Researcher: How can a nanobody grip a site where charged and polar groups lie among aromatic rings? The target is a bacterial response regulatory domain-containing protein.

Its sequence is: MSDMNMLNGKKVLAVDDEPDILAALVELLDMCEVVTASTFEEANELLISHDFDIAILDIMGVDGYGLLEIANRKSVPAVMLTAHAFTADNLVRTIKEGAYGYIPKEEITEIAAYLIDALNAQQKGENPWNAWQERLPSSYFERRWGAAWQDQDRDFWEQFKAGLKSRRTGKKKGPN

The starting nanobody is: EVQLVESGGGLVQAGGSLRLSCVASGININLFLNAWYRQPPGNERDWVATIGYKGTDYADSVKGRFTVSRDNAKNTLYLQMNSLEPEDTATYYCWDGFNSIWGQGTLVTVSS

The predicted pose of the binder on its target:
Amino acid sequence: MSDMNMLNGKKVLAVDDEPDILAALVELLDMCEVVTASTFEEANELLISHDFDIAILDIMGVDGYGLLEIANRKSVPAVMLTAHAFTADNLVRTIKEGAYGYIPKEEITEIAAYLIDALNAQQKGENPWNAWQERLPSSYFERRWGAAWQDQDRDFWEQFKAGLKSRRTGKKKGPN
Amino acid sequence: EVQLVESGGGLVQAGGSLRLSCVASGININLFLNAWYRQPPGNERDWVATIGYKGTDYADSVKGRFTVSRDNAKNTLYLQMNSLEPEDTATYYCWDGFNSIWGQGTLVTVSS
Repeated sequence: MSDMNMLNGKKVLAVDDEPDILAALVELLDMCEVVTASTFEEANELLISHDFDIAILDIMGVDGYGLLEIANRKSVPAVMLTAHAFTADNLVRTIKEGAYGYIPKEEITEIAAYLIDALNAQQKGENPWNAWQERLPSSYFERRWGAAWQDQDRDFWEQFKAGLKSRRTGKKKGPN
Repeated sequence: EVQLVESGGGLVQAGGSLRLSCVASGININLFLNAWYRQPPGNERDWVATIGYKGTDYADSVKGRFTVSRDNAKNTLYLQMNSLEPEDTATYYCWDGFNSIWGQGTLVTVSS
């Protein structure tokens, strides 16, 4: 409720090669200044020449991981919005490459809530995966990828879970 | 408790070297994306170097002079800075991408 005011006037870059997805994001985020791009090159130029508060990046079709790297260099938090058949390997890579969320396109109507969570995490210097895990718990992935979905990356998932449980006492946000 | 603490900054003459350290506690930095940034006096923050999933990468201005590395046993991120120039003068910050946290910074001053 009060958190929805956090999005008012925020500049959002939305990158997806599917016009219907971009149109849906613009409509769902009508409280934001949404700028759309449909190619890697267009998005890269925008990230270089404009200031954004947050980015929504498709993984496929636009080199979403390449854009994530650029967003991180610019300290623009990015959430990955990906197709129905997203994979455990892409989830692990998304976490490892410094994204602020990993969202199935079937959850697109909840995009505003995911953006609020990411912005809160950045603003407070908190782990963005805490709020994300509450929205997409392991049972969600178990139903889609099977009960053993974490087995290939067991050491990674142990460290991920430990990082979620750690309390923060670090107070300094990075340079702005 | 998750914390990043930089050290190793100081005054050095042009052409000199420094090694910066960023000690992490409460997280294992080896598995996640880490980076060094710097903020020159009166200027915006610049990206310097990244270490993570794809290996290492560097800003053009420091390529060949700076090396980022990690020591898993010490849970420490390093930045080896060689052939320092006055333009390298800045506060240097380490960053952990998984926890979205920064260190407090360490000042490097390179005199001509």

Modeller: It has to cover nonpolar surface while finding partners for the polar groups it buries. All structures and binding outcomes here are computed, not measured. Numbering runs sequentially along each chain, without an antibody scheme, and every substitution is in the binder.

Researcher: What happens with asparagine 28 to serine in the CDR1 loop and asparagine 99 to serine in CDR3?

Modeller: That design is superior by the score and becomes the current lead. Ser28 stays against target Gln159 and adds a hydrogen bond from its own backbone. Ser99 gives up hydrogen bonds to target Asn127 and Arg168, and hardly reaches the surface. Neither substitution can be credited separately.

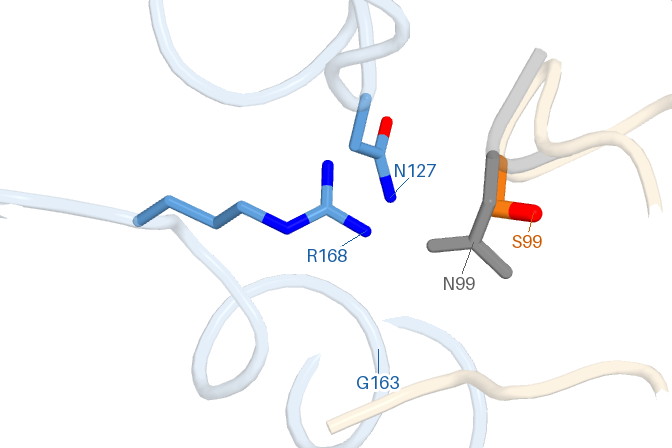
Asparagine 99 to serine, with the old side chain gray, the new one orange, and target Asn127, Gly163 and Arg168 blue. Here and below, any dashes link polar atoms that lie close in one sampled model; a bond that most other predictions lack is treated as absent in the text.

Researcher: And serine 99 to tyrosine with serine 100 to leucine, both in CDR3?

Modeller: The pair is far inferior by the score. Tyr99 reaches target Gly163 and Ser166, while Leu100 lies against target Tyr100 and Pro128. Leucine cannot keep serine's hydrogen bond to that tyrosine, and binder Ser28 loses its bond too. The added surface may not repay those losses.

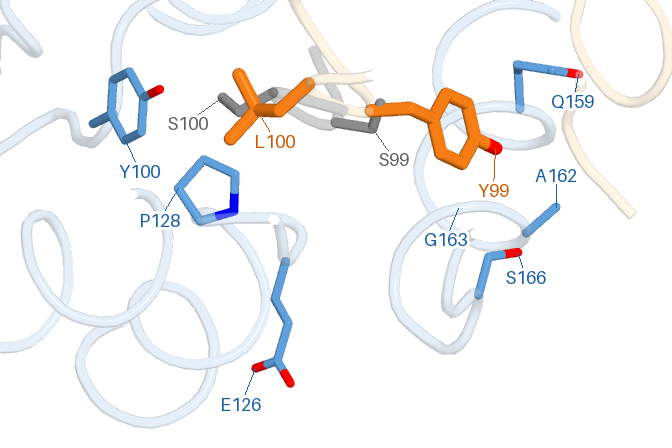
Serine 99 to tyrosine and serine 100 to leucine, with target Tyr100, Pro128, Gly163 and Ser166.

Researcher: In CDR1, what about leucine 31 to isoleucine and leucine 33 to alanine?

Modeller: By the score, this is far inferior to the current lead. Ile31 adds contacts with target Lys96 and Phe156, and Ala33 keeps the backbone hydrogen bond to target Lys96 and contact with Glu97. These contacts do not explain the drop.

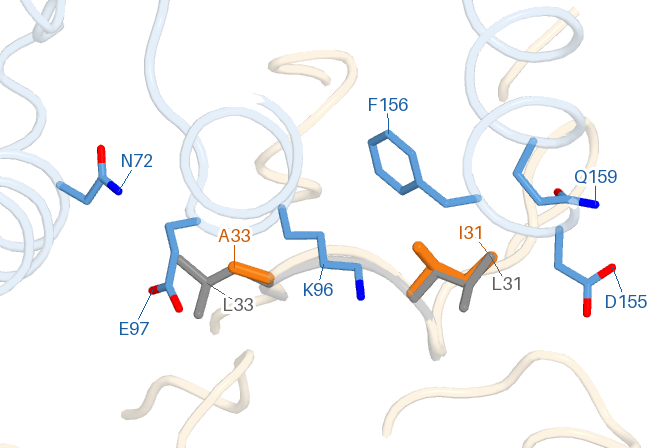
Leucine 31 to isoleucine and leucine 33 to alanine, with target Lys96, Glu97, Phe156 and Gln159.

Researcher: How does phenylalanine 32 to aspartate in CDR1 fare with aspartate 57 to glutamine in CDR2?

Modeller: It is far inferior, with no reliable binding arrangement predicted. Phe32 normally rests against target Phe156 and Gln159, and Asp57 forms a salt bridge with target Arg73. Losing either the ring or the charge pairing could be responsible.

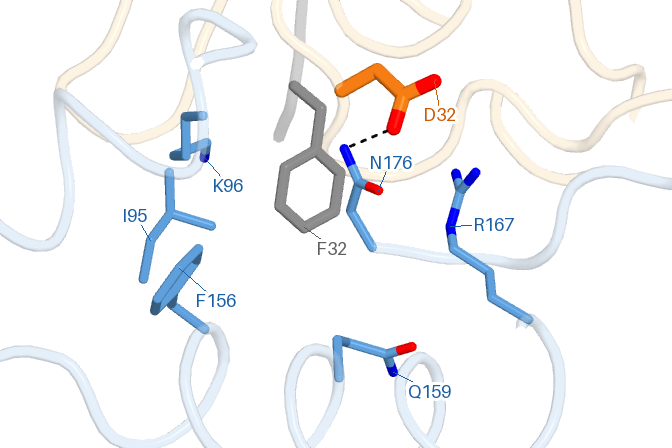
Phenylalanine 32 to aspartate, with target Ile95, Lys96, Phe156 and Gln159.

Researcher: What does aspartate 57 to tyrosine do alone?

Modeller: It makes the design far inferior by the score. Tyr57 touches target Glu69 and removes a negative charge from beside it, but forfeits the salt bridge to target Arg73. That attraction seems to outweigh the nearby repulsion.

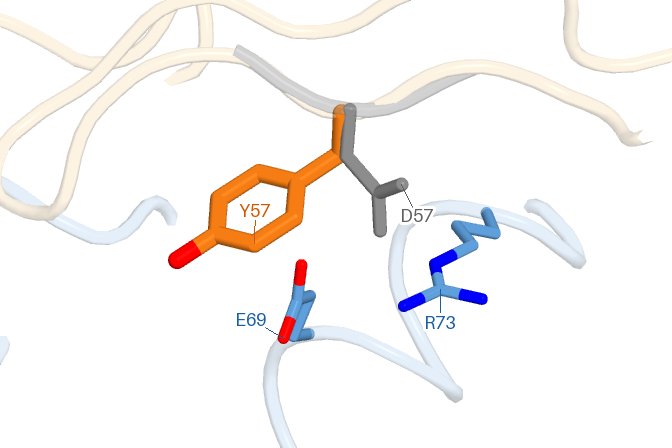
Aspartate 57 to tyrosine, with target Glu69 and Arg73.

Researcher: And phenylalanine 98 to isoleucine in CDR3?

Modeller: Far inferior, and the binder cannot be placed with confidence. Phe98 nestles among target Ile95, Asn127, Trp129, Phe160 and Gly163. Isoleucine is also hydrophobic, but its short, branched shape probably cannot replace a flat ring there.

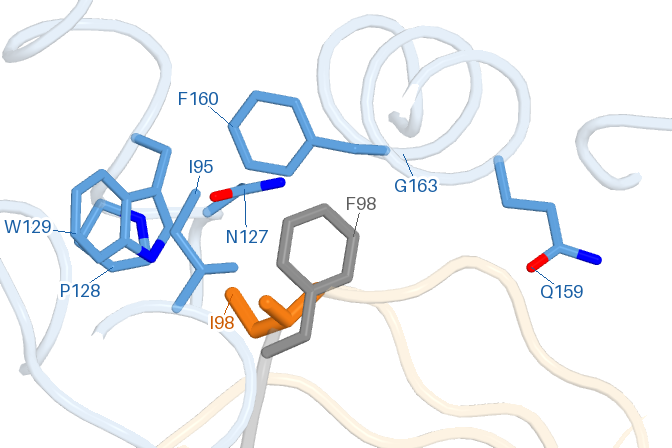
Phenylalanine 98 to isoleucine, with target Ile95, Trp129 and Phe160.

Researcher: What comes of serine 100 to glutamine?

Modeller: The result is superior by the score and becomes the current lead. Gln100 retains the hydrogen bond to target Tyr100, adds one to the backbone of target Gly98, and touches Pro128. The longer side chain apparently carries its amide to a partner beyond serine's reach.

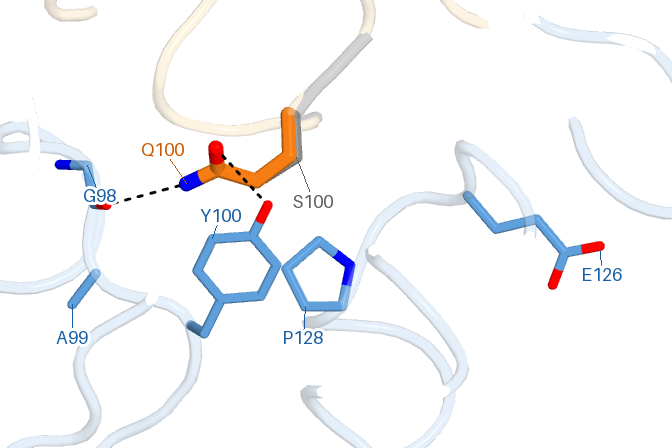
Serine 100 to glutamine, with target Gly98, Tyr100 and Pro128.

Researcher: How about glycine 26 to asparagine and leucine 33 to isoleucine in CDR1?

Modeller: The score is about level, so neither is kept. Position 26 only grazes target Ala162 and Gly163 either way. Ile33 preserves leucine's backbone bond to target Lys96 and contact with Glu97, as befits a similar nonpolar residue.

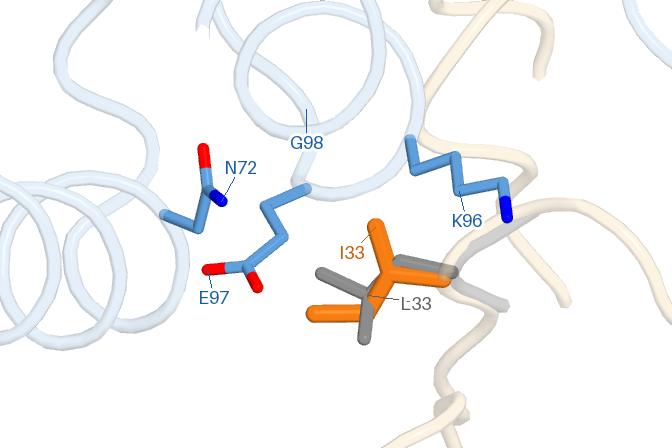
Leucine 33 to isoleucine, with target Asn72, Lys96 and Glu97.

Researcher: And isoleucine 27 to tryptophan in CDR1 with tyrosine 53 to lysine in CDR2?

Modeller: Roughly equivalent by the score, and the current lead stands. Trp27, like isoleucine, only brushes target Gln159 and Gly163. In the current lead, Tyr53 hydrogen-bonds to target Arg93 and Glu97; Lys53 loses those bonds and sits near the like charge of target Lys96. Binder Phe32 gains contact with that lysine, perhaps compensating.

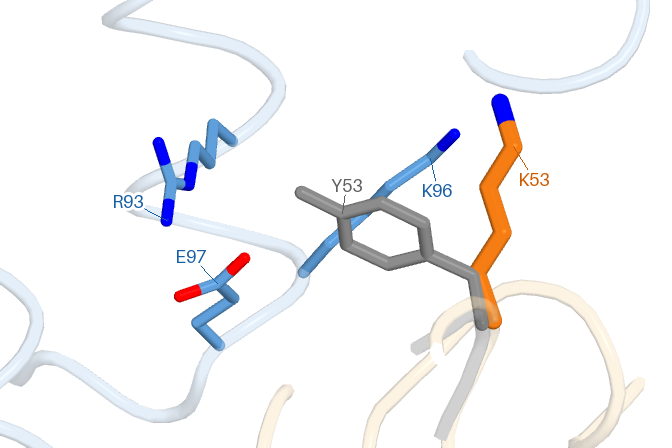
Tyrosine 53 to lysine, with target Arg93, Lys96 and Glu97.

Researcher: What about leucine 31 to isoleucine with serine 99 to asparagine?

Modeller: This roughly ties the current lead and is not carried forward. Ile31 adds contact with target Phe156 and Asn99 regains its bond to target Asn127, but binder Ser28 lets go of target Gln159. Gains and losses may cancel. Since Ile31 is tolerated here, Ala33 looks the likelier culprit in the earlier pairing.

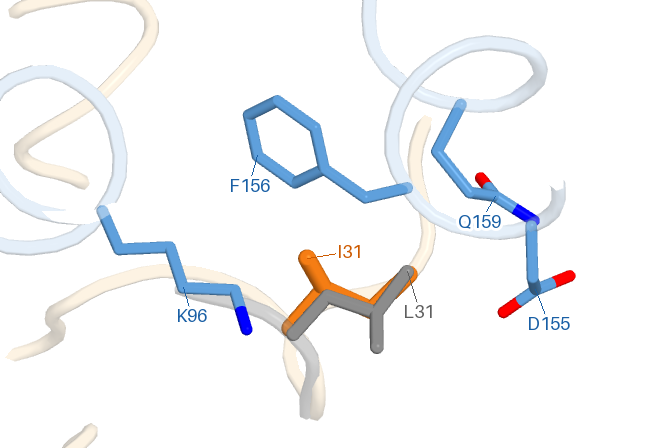
Leucine 31 to isoleucine, with target Lys96, Phe156 and Gln159.

Researcher: How does phenylalanine 98 to leucine compare?

Modeller: By the score it is far inferior. Within the pocket that surrounds the ring, Leu98 keeps hold of only target Phe160. As with isoleucine, hydrophobicity alone appears insufficient.

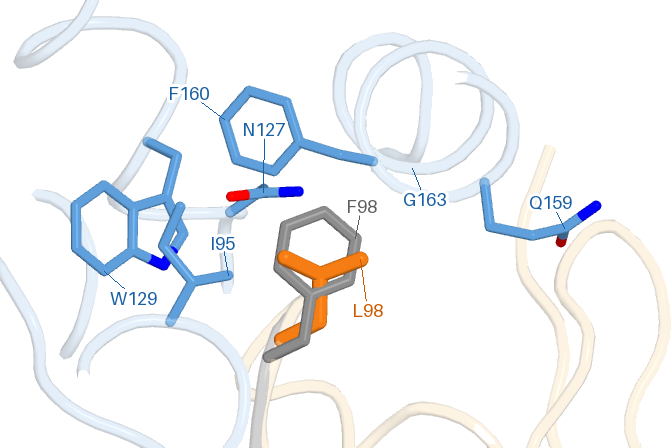
Phenylalanine 98 to leucine, with target Ile95, Trp129 and Phe160.

Researcher: And leucine 33 to methionine with phenylalanine 98 to histidine?

Modeller: That design is far inferior. Met33 keeps the backbone bond but trades target Glu97 for Asn72, which binder Tyr37 and Trp95 release. His98 hydrogen-bonds with target Asn127 and Phe160 yet loses Ile95, and binder Gln100 loses its bond to target Gly98. A smaller, polar ring may suit the pocket poorly, though methionine could share the blame.

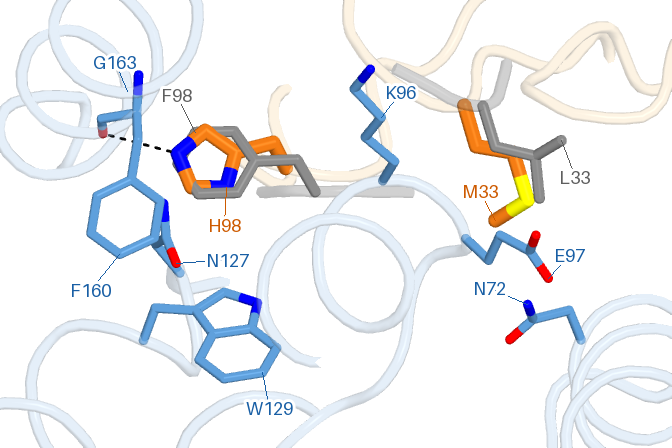
Leucine 33 to methionine and phenylalanine 98 to histidine, with target Asn72, Lys96, Trp129 and Phe160.

Researcher: What about leucine 33 to valine with tyrosine 53 to lysine?

Modeller: Superior by the score, so both enter the current lead. Val33 keeps the backbone bond to target Lys96 and contact with Glu97. Lys53 drops tyrosine's hydrogen bonds and finds no lasting partner, while binder Phe32 gains target Lys96. Unlike in the earlier Lys53 design, the two lysines are not close, which may help, but neither substitution is isolated.

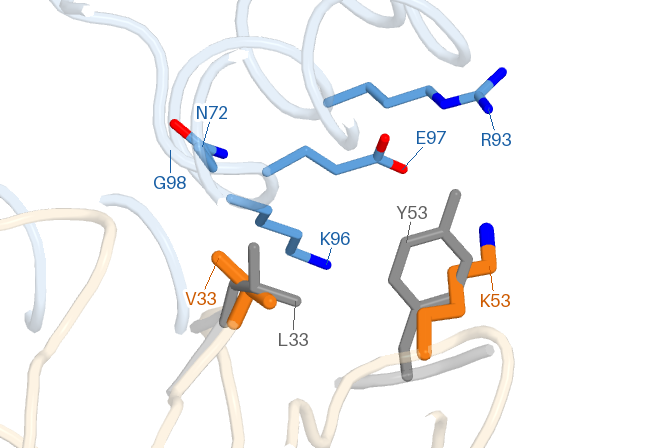
Leucine 33 to valine and tyrosine 53 to lysine, with target Arg93, Lys96 and Glu97.

Researcher: And serine 99 to aspartate with glutamine 100 to isoleucine?

Modeller: The score marks it far inferior, and no dependable complex emerges. Isoleucine cannot reproduce glutamine's hydrogen bonds to target Gly98 and Tyr100. Aspartate might also be repelled by target Glu126, which serine merely skims.

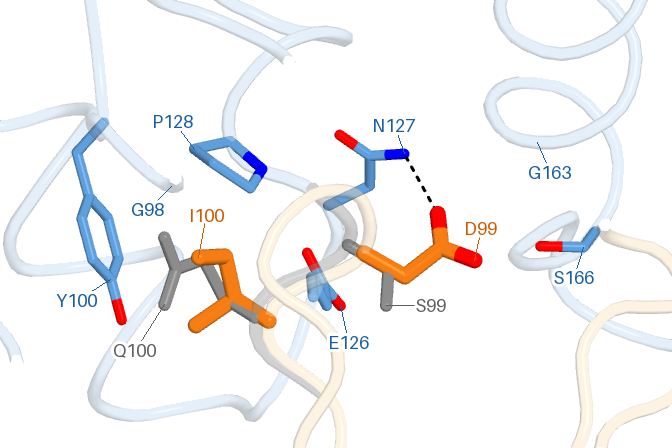
Serine 99 to aspartate and glutamine 100 to isoleucine, with target Gly98, Tyr100 and Glu126.

Researcher: What follows from isoleucine 27 to leucine and serine 28 to aspartate?

Modeller: Essentially no change by the score, so the current lead stays. Leu27 settles more fully against target Gln159, and Asp28 keeps the hydrogen bond to it. That bond uses the binder's backbone, which may explain the tolerance.

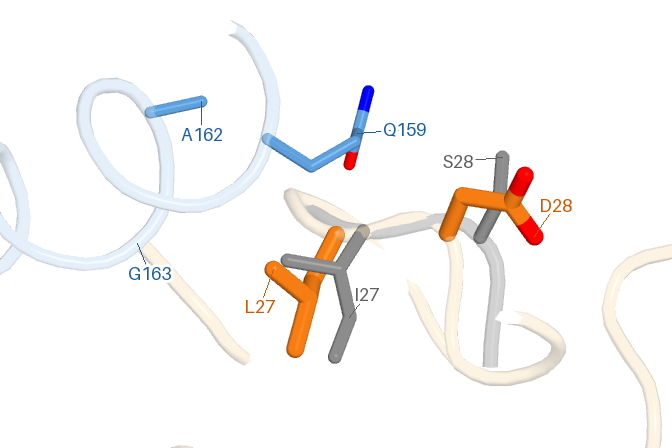
Isoleucine 27 to leucine and serine 28 to aspartate, with target Gln159, Ala162 and Gly163.

Researcher: How does serine 99 to tyrosine do by itself?

Modeller: It is inferior by the score. Where serine makes little contact, Tyr99 leans on target Gly163 and hydrogen-bonds to its backbone. However, binder Ser28 loses its bond to target Gln159, as in the other Tyr99 design, suggesting that the bulk disturbs how CDR1 sits.

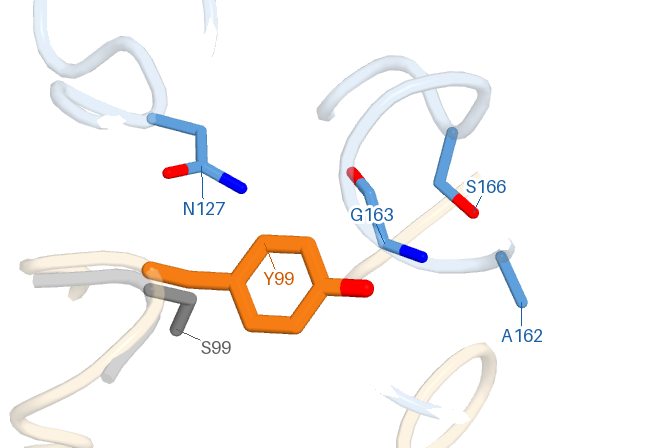
Serine 99 to tyrosine, with target Asn127, Gly163 and Ser166.

Researcher: And glutamine 100 to phenylalanine?

Modeller: Far inferior to the current lead. The ring covers target Gly98, Tyr100 and Pro128 without glutamine's hydrogen bonds. Binder Ser28 also loses its bond, and Phe32 parts from target Lys96 and Gln159. New contacts at the binder's amino terminus apparently do not compensate.

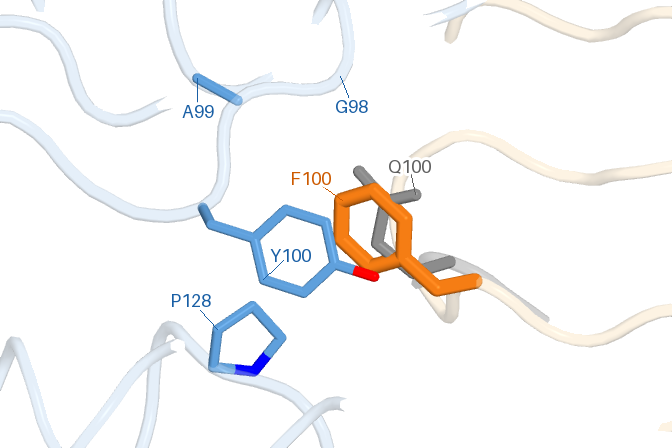
Glutamine 100 to phenylalanine, with target Gly98, Tyr100 and Pro128.

Researcher: Which design is best overall?

Modeller: The one carrying asparagine 28 to serine, leucine 33 to valine, tyrosine 53 to lysine, asparagine 99 to serine and serine 100 to glutamine. It is far superior to the start by the score, and its interface is confidently predicted.

Its sequence is: EVQLVESGGGLVQAGGSLRLSCVASGISINLFVNAWYRQPPGNERDWVATIGKKGTDYADSVKGRFTVSRDNAKNTLYLQMNSLEPEDTATYYCWDGFSQIWGQGTLVTVSS

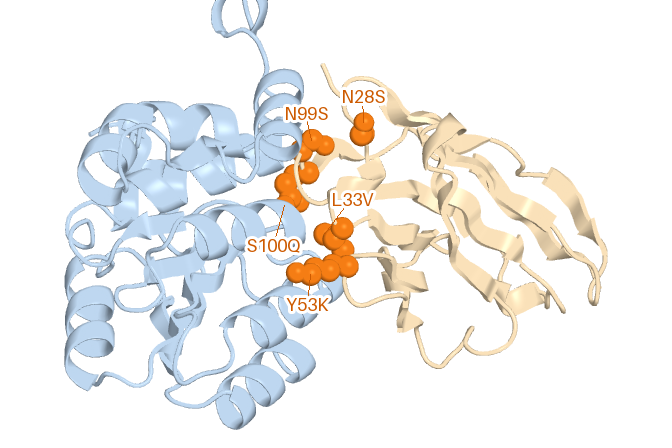
The final complex, with the target pale blue, the binder pale orange and side chains differing from the start as orange spheres.

Researcher: What does this target want from a binder?

Modeller: The predictions favor phenylalanine at binder position 98, against target Ile95, Trp129 and Phe160; glutamine at 100, hydrogen-bonding to target Gly98 and Tyr100; and aspartate at 57, paired with target Arg73. In CDR1 they favor keeping Phe32 against target Phe156, a branched nonpolar residue at 33, and the backbone bonds to target Lys96 and Gln159. Binder Tyr37, Trp47 and Trp95 contact the target around Asn72 and Arg73, though no substitution tests them.

They argue against aliphatic replacements for the ring at 98, nonpolar side chains at 100, losing the salt bridge at 57, and a bulky tyrosine at 99. Extra contact is not expected to strengthen binding when it costs these interactions.